# Nanobody substitutions against endoribonuclease MazF3

Target, endoribonuclease MazF3: MRPVHIAALDTPRPVLVLTRELVRPHLGSVTVAPITSTIRGLSTEVRVNRRNGLSGDSVVSCDNITTVPVAALGEQVGILLDHQESQLAEAIAMAFDLT

Starting nanobody, numbered sequentially along the chain: QVQLVESGGGLVQAGGSLRLSCAASGLTPSIDFIAWFRRAPGKEREFVAAIFLKSDFTYYADSVKGRFTISRDHAKNTVSLQMNSLRPEDTAVYYCAALDMRHDEDVFDAEDYNYWGQGTRVTVSA

The predicted pose of the binder on its target:
């Protein structure tokens, strides 16, 4: 299951780690999608909440996927749940116009 | 129980230096940031500096960049604010605060911080 961490970005916030678990130990950077409480209702968003380790309703924003140093990852606060994985796949496909 | 105790405040002439310390006890692993805020007379609390406890990344208000340095002593469990090139505008009560980030908390917004010290007064004379 994909971890949710706090990340020390320009504005610190929760992130969903997208980089595959098997390769993460070999990389100096990881690719993440930021989590925000600004919910716009876009097809590129995945709803997340307290079951994912957050204290309120938020979205994973697949329009703002970025790569950060591994050192910028903080404490793991949660995970993406299995039923949300298909929503993530659809949001990423929409964000990058994949067919 | 998280407790934060500031020290090191005082009177200093403009251009001088002070080092503030925040003794932190009872920190849980969920605490992500320790920050300094300040409150000048008649103003609201404003962000000064923050440190990310997991990896020591730091953040500064534009007004203090290059003059102030936040740092952490892991052995003593303290967070310090080294203040150089002090100006009369830096006169304020300085507060140490701790943040457990779980949602849309803003590390720069005092209202989002969970725990606060009592403050230490810094006076910079012309």
């Amino acid at each position: 299951m994909r971890p949710v961490h706090i990340a020390a970005l320009d504005t610190p916030r929760p992130v969903l780690v997208l980089t595959r678990e098997l390769v993460r130990p070999h990389l100096g950077s990881v690719t993440v999608a930021p989590i925000t409480s600004t919910i716009r209702g876009l097809s590129t968003e995945v709803r997340v909440n307290r079951r994912n380790g957050l204290s309120g309703d938020s979205v994973v924003s697949c329009d703002n996927i970025t790569t950060v140093p591994v050192a910028a990852l903080g404490e793991q606060v949660g995970i993406l749940l299995d039923h949300q994985e298909s929503q993530l796949a659809e949001a990423i496909a929409m964000a990058f116009d994949l067919t | 129980q998280v407790q934060l105790v500031e020290s090191g405040g005082g009177l200093v002439q403009a251009g001088g230096s002070l080092r503030l310390s925040c003794a932190a006890s009872g920190l849980t692993p969920s605490i992500d940031f320790i920050a300094w805020f300040r409150r000048a007379p008649g103003k609201e609390r404003e962000f000064v500096a923050a440190i990310f406890l997991k990896s020591d990344f730091t953040y500064y208000a534009d007004s203090v960049k290059g003059r102030f340095t936040i740092s952490r002593d892991h052995a003593k469990n303290t967070v310090s604010l080294q203040m150089n090139s002090l100006r009369p505008e830096d006169t304020a009560v300085y507060y140490c605060a701790a943040l457990d980030m779980r949602h849309d908390e803003d590390v720069f917004d005092a209202e989002d911080y969970n725990y606060w010290g009592q403050g230490t007064r810094v006076t910079v004379s012309a």

All structures here are computer models, and every effect on binding is predicted from them rather than measured.

## Pro29Arg and His103Ser

Pro29Arg in CDR1 with His103Ser in CDR3 reduces predicted binding, so the starting nanobody remains the baseline. Pro29 only grazes target Glu75, whereas His103 rests against target Gly56 and Ser55 and hydrogen-bonds to Ser58 and the Gly56 and Asp57 backbone. The mutant cannot be placed reliably. Serine may be too short to keep these bonds, though either substitution could be responsible.

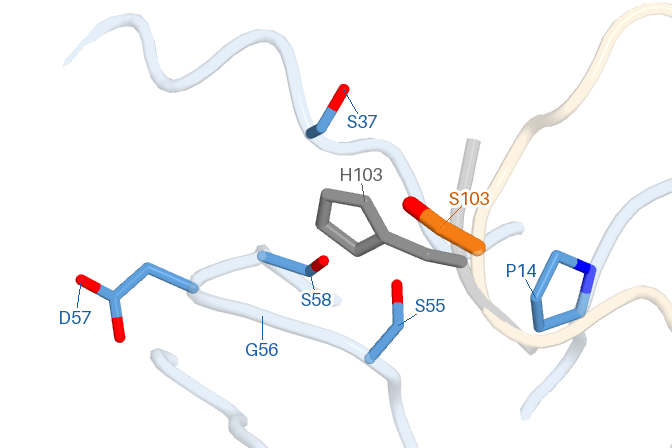
His103Ser, with the old side chain in gray, the new one in orange and target residues, including Ser55, Gly56, Asp57 and Ser58, in blue. In every panel, a dashed line is a polar contact in that particular model; the discussion ignores those that don't recur across predictions.

## Lys54Tyr and Glu105His

The mutant combining Lys54Tyr in CDR2 and Glu105His in CDR3 ranks worse and is dropped. In the baseline, Lys54 lies against target Gly74, while Glu105 skims target Pro12 and Ser55. The mutant's position is uncertain, leaving the cause unresolved.

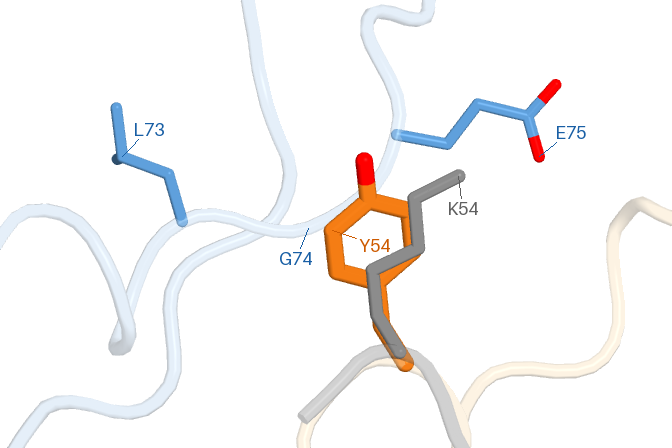
Lys54Tyr beside target Leu73, Gly74 and Glu75.

## Asp32Asn

Asp32Asn in CDR1 improves predicted binding and becomes the baseline. Contact with target Ile6 becomes marginal, and binder Met101 loses its contact with target Arg13, so packing does not explain the gain. Removing a negative charge near hydrophobic Ile6 and the target's acidic Glu75 may help.

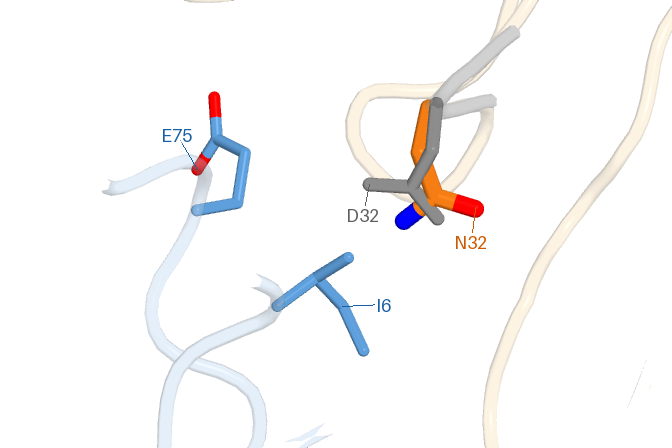
Asp32Asn with target Ile6 and Glu75.

## Tyr59Arg

Predicted affinity decreases sharply with Tyr59Arg in CDR2, and tyrosine is retained. Tyr59 hydrogen-bonds to the backbone of target Ala8 and Leu9 and sits against Pro12. No dependable arrangement emerges for the mutant. Flexible, charged arginine probably cannot replace a rigid ring that both packs and positions a hydroxyl group.

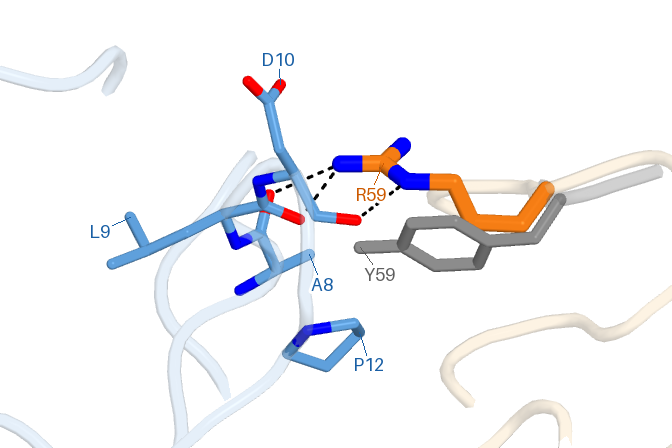
Tyr59Arg near target Ala8, Leu9, Asp10 and Pro12.

## Pro29Ser

Pro29Ser leaves predicted binding essentially unchanged and is not adopted. Proline and serine alike only brush target Glu75, consistent with a peripheral position that does not need proline's rigidity.

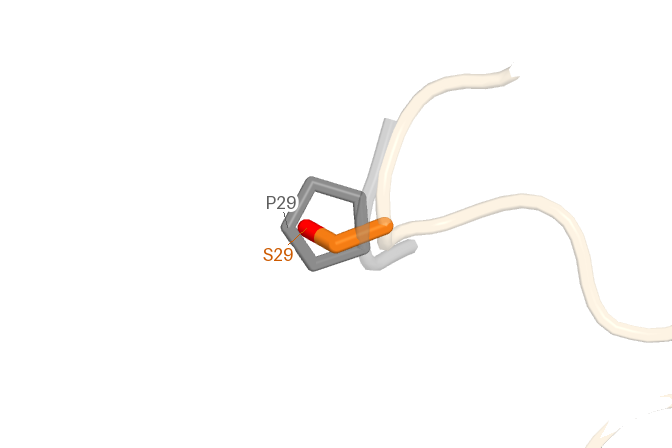
Pro29Ser, with no target residue close enough to be drawn.

## Phe33His

Phe33His in CDR1 is expected to reduce affinity greatly, so the baseline stands. Phe33 lies against target Pro12, and the mutant has no well-defined placement. Proline rings pair well with nonpolar aromatic faces, and the smaller, more polar histidine is probably a poorer partner.

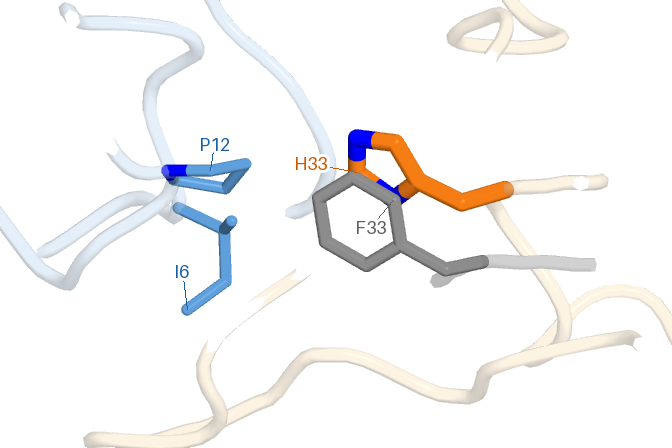
Phe33His beside target Ile6 and Pro12.

## Phe57Ile

With Phe57Ile in CDR2, predicted affinity increases greatly, and this mutant becomes the baseline. Isoleucine keeps the contacts with target Ala8 and Ala72 but gives up Ala71, while binder Met101 regains target Arg13. A compact, branched hydrophobic side chain may fit this alanine surface more comfortably than a large ring.

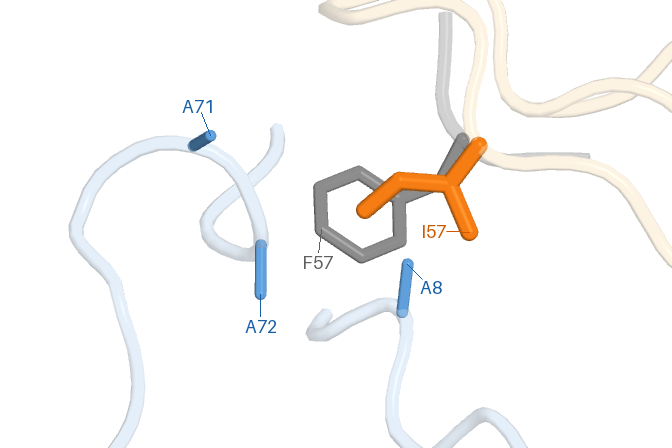
Phe57Ile with target Ala8, Ala71 and Ala72.

## Phe52Tyr

Phe52Tyr in CDR2 ranks worse and is set aside. Phenylalanine contacts target Ala8, Ala72, Leu73 and Gly74. Tyrosine trades Ala72 and Leu73 for Ile6 and hydrogen-bonds to the side chain and backbone of target Glu75.

Its neighbors change partners too. Binder Asn32 gains a hydrogen bond to Glu75, binder Lys54 moves from Gly74 to Glu75, and binder Tyr59 picks up target Asp10. Binder Ser55, however, loses both its packing and its hydrogen bond with target Ala71. The new polar contacts apparently do not repay what is lost along target Ala71 to Leu73.

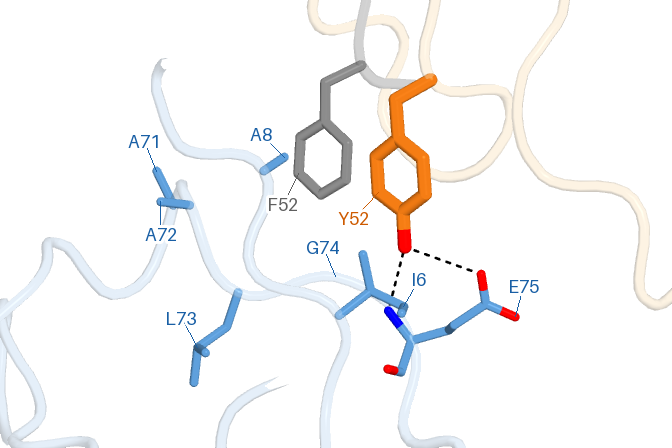
Phe52Tyr among target Ile6, Ala8 and Ala71 through Glu75.

## Ile57Val and Arg102Leu

Together, Ile57Val and Arg102Leu strongly reduce predicted binding, and neither is kept. The shorter valine still reaches target Ala8 but no longer Ala72. In CDR3, Arg102 packs against target Val77 and forms a main-chain hydrogen bond with the backbone of target Ser55. Leucine lacks that bond and only skims target Gly53 and Val77. Both sites lose contacts, so both may contribute.

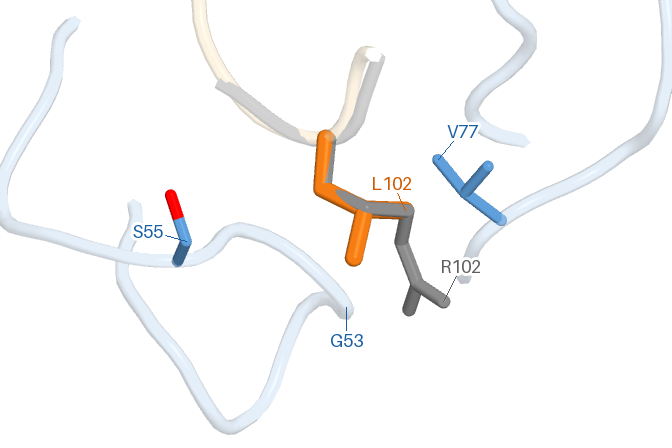
Arg102Leu near target Gly53, Ser55 and Val77.

## Asp100Arg and Val107Ile

The CDR3 pair Asp100Arg and Val107Ile is expected to enhance affinity, and both join the baseline. Position 100 has no persistent target contact before or after, and position 107 contacts target Pro12 in both forms. Isoleucine might cover the proline more fully, or the charge reversal might alter the loop's shape or electrostatics. The two effects cannot be separated here.

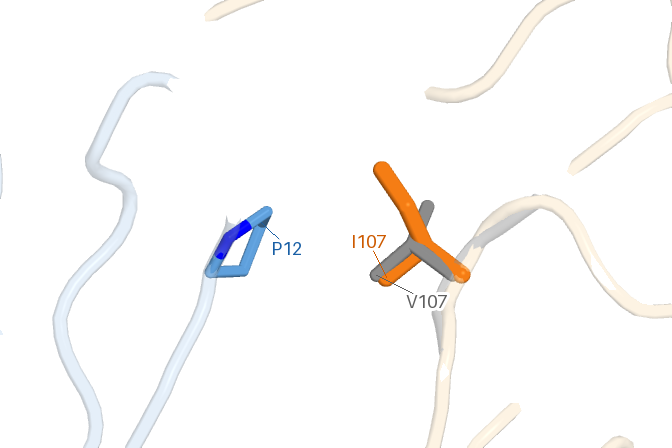
Val107Ile beside target Pro12.

## Phe33Val and Phe52Gln

Combining Phe33Val with Phe52Gln gives a mutant that ranks far worse and is discarded. It removes the rings that meet target Pro12 and the patch of Ala8 and Ala72 to Gly74, and its binding geometry is uncertain. Lost hydrophobic packing is a plausible cause, although each substitution's share is unknown.

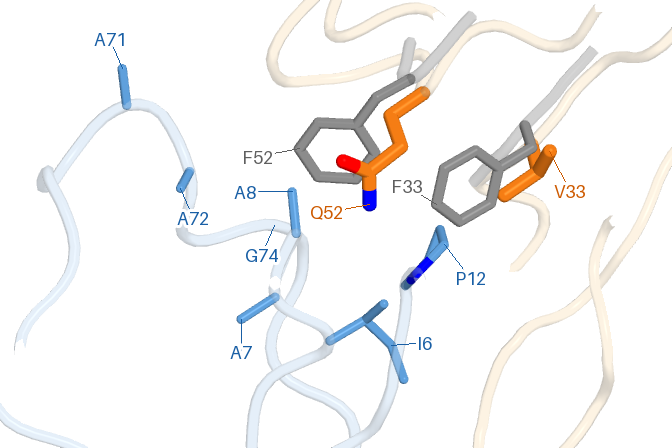
Phe52Gln and Phe33Val with target residues including Ile6, Ala8, Pro12, Ala72 and Gly74.

## Asn32Arg and Ile57Leu

Predicted binding is much reduced by Asn32Arg with Ile57Leu, so the baseline holds. Asn32 makes only glancing contact with target Ile6, while Ile57 sits against target Ala8 and Ala72. The modelled mutant complex is too uncertain to yield contacts. Arginine's bulk and charge, leucine's different branching, or both could be at fault.

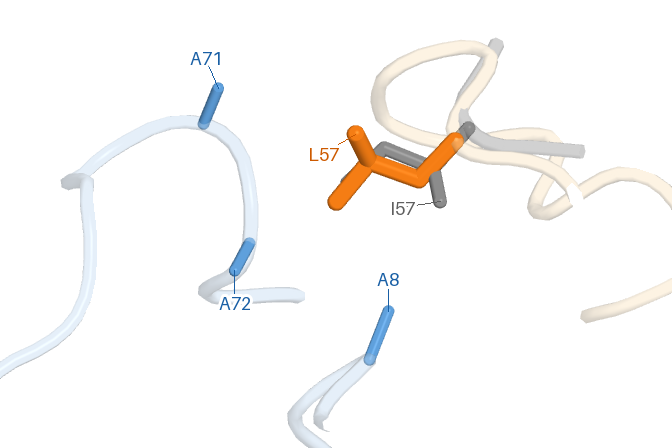
Ile57Leu near target Ala8, Ala71 and Ala72.

## Tyr59Val and Asp104Asn

Tyr59Val with Asp104Asn causes a large decrease in predicted affinity and is not carried forward. Valine has no hydroxyl to reproduce Tyr59's bonds to the backbone of target Ala8 and Leu9. Asp104 in CDR3 touches and hydrogen-bonds to target Ser37, which neutral asparagine could in principle also do, but no reliable model shows whether it does. Given the Tyr59Arg result, losing tyrosine may be enough to explain the drop, but Asp104Asn is not tested alone.

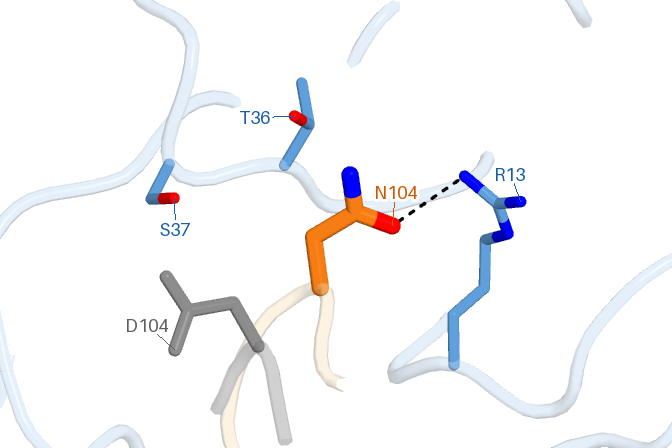
Asp104Asn with target Arg13, Thr36 and Ser37.

## Glu111Lys

Glu111Lys in CDR3 ranks about level with the baseline, which keeps its glutamate. Neither side chain makes lasting contact with the target, which probably explains why the charge reversal is tolerated.

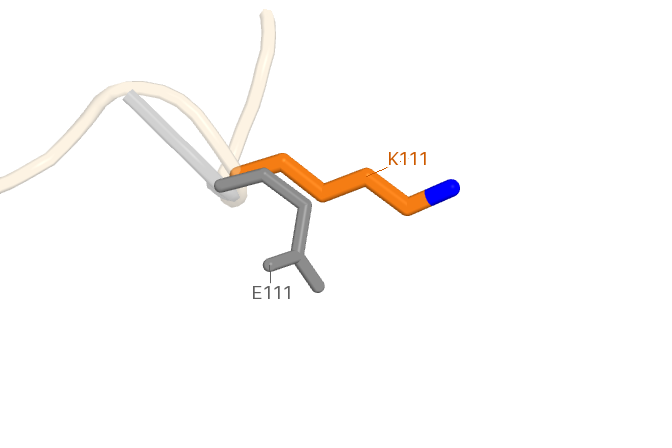
Glu111Lys, with no target residue near enough to appear.

## Arg102Val

Arg102Val is expected to reduce affinity, and arginine stays. The backbone hydrogen bond with target Ser55 disappears, and packing against target Val77 gives way to faint contacts with Ile6, Gly53 and Val77. Binder His103 gains contact with target Leu54 but loses its bond to the Asp57 backbone. Binder Met101 also loses target Arg13, and binder Phe52 loses target Leu73.

Leucine and valine both forfeit the bond to Ser55, suggesting that arginine's long side chain helps hold the loop's backbone in place.

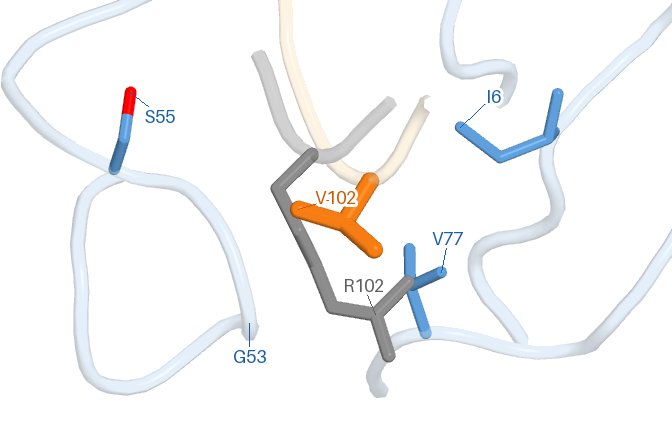
Arg102Val among target Ile6, Gly53, Ser55 and Val77.

## Ile57Phe

The reversion Ile57Phe reduces predicted binding, so isoleucine remains. Phenylalanine recovers target Ala71 while keeping Ala8 and Ala72. As in the forward substitution, shape seems to matter more here than touching more of the target.

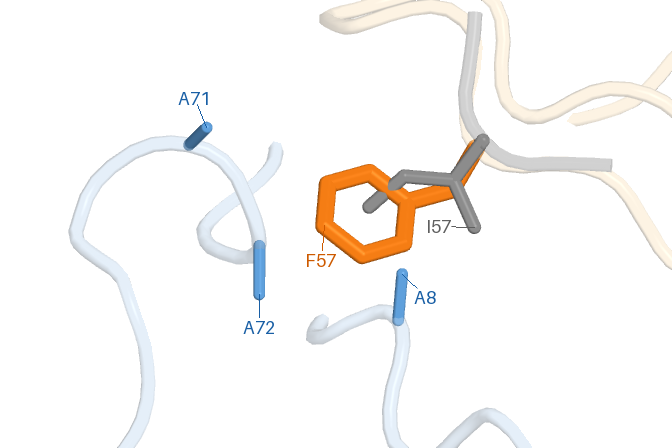
Ile57Phe beside target Ala8, Ala71 and Ala72.

## Final design and what the predictions favor

The best design carries Asp32Asn, Phe57Ile, Asp100Arg and Val107Ile. It ranks far better than the starting nanobody, and its interface is modelled with confidence.

Final nanobody: QVQLVESGGGLVQAGGSLRLSCAASGLTPSINFIAWFRRAPGKEREFVAAIFLKSDITYYADSVKGRFTISRDHAKNTVSLQMNSLRPEDTAVYYCAALRMRHDEDIFDAEDYNYWGQGTRVTVSA

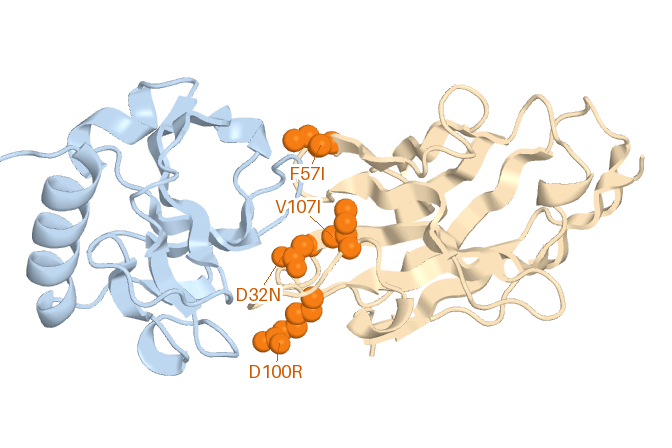
The whole final complex, with the target in pale blue, the binder in pale orange and side chains that differ from the start as orange spheres.

The predictions favor well-fitted hydrophobic side chains around target Ala8, Pro12 and Ala71 to Gly74. On the binder, that means phenylalanine at 33 and 52 and isoleucine at 57, supported by Met101 and Ile107 against Pro12. Neutral asparagine is preferred to aspartate at 32, while Arg100 and Ile107 are supported only as a pair.

The favored models also keep hydrogen bonds to the target backbone, from binder Ser55 to Ala71, Tyr59 to Ala8 and Leu9, Arg102 to target Ser55, and His103 to Asp57. Binder His103 and Asp104 add polar contacts with target Ser58 and Ser37, respectively.

The predictions argue against more polar rings at binder positions 33 and 52, a bulky aromatic at 57, replacing Tyr59, and shorter aliphatic side chains at 102. Peripheral changes such as Pro29Ser and Glu111Lys offer little, and new hydrogen bonds appear to be a poor trade when they displace existing packing.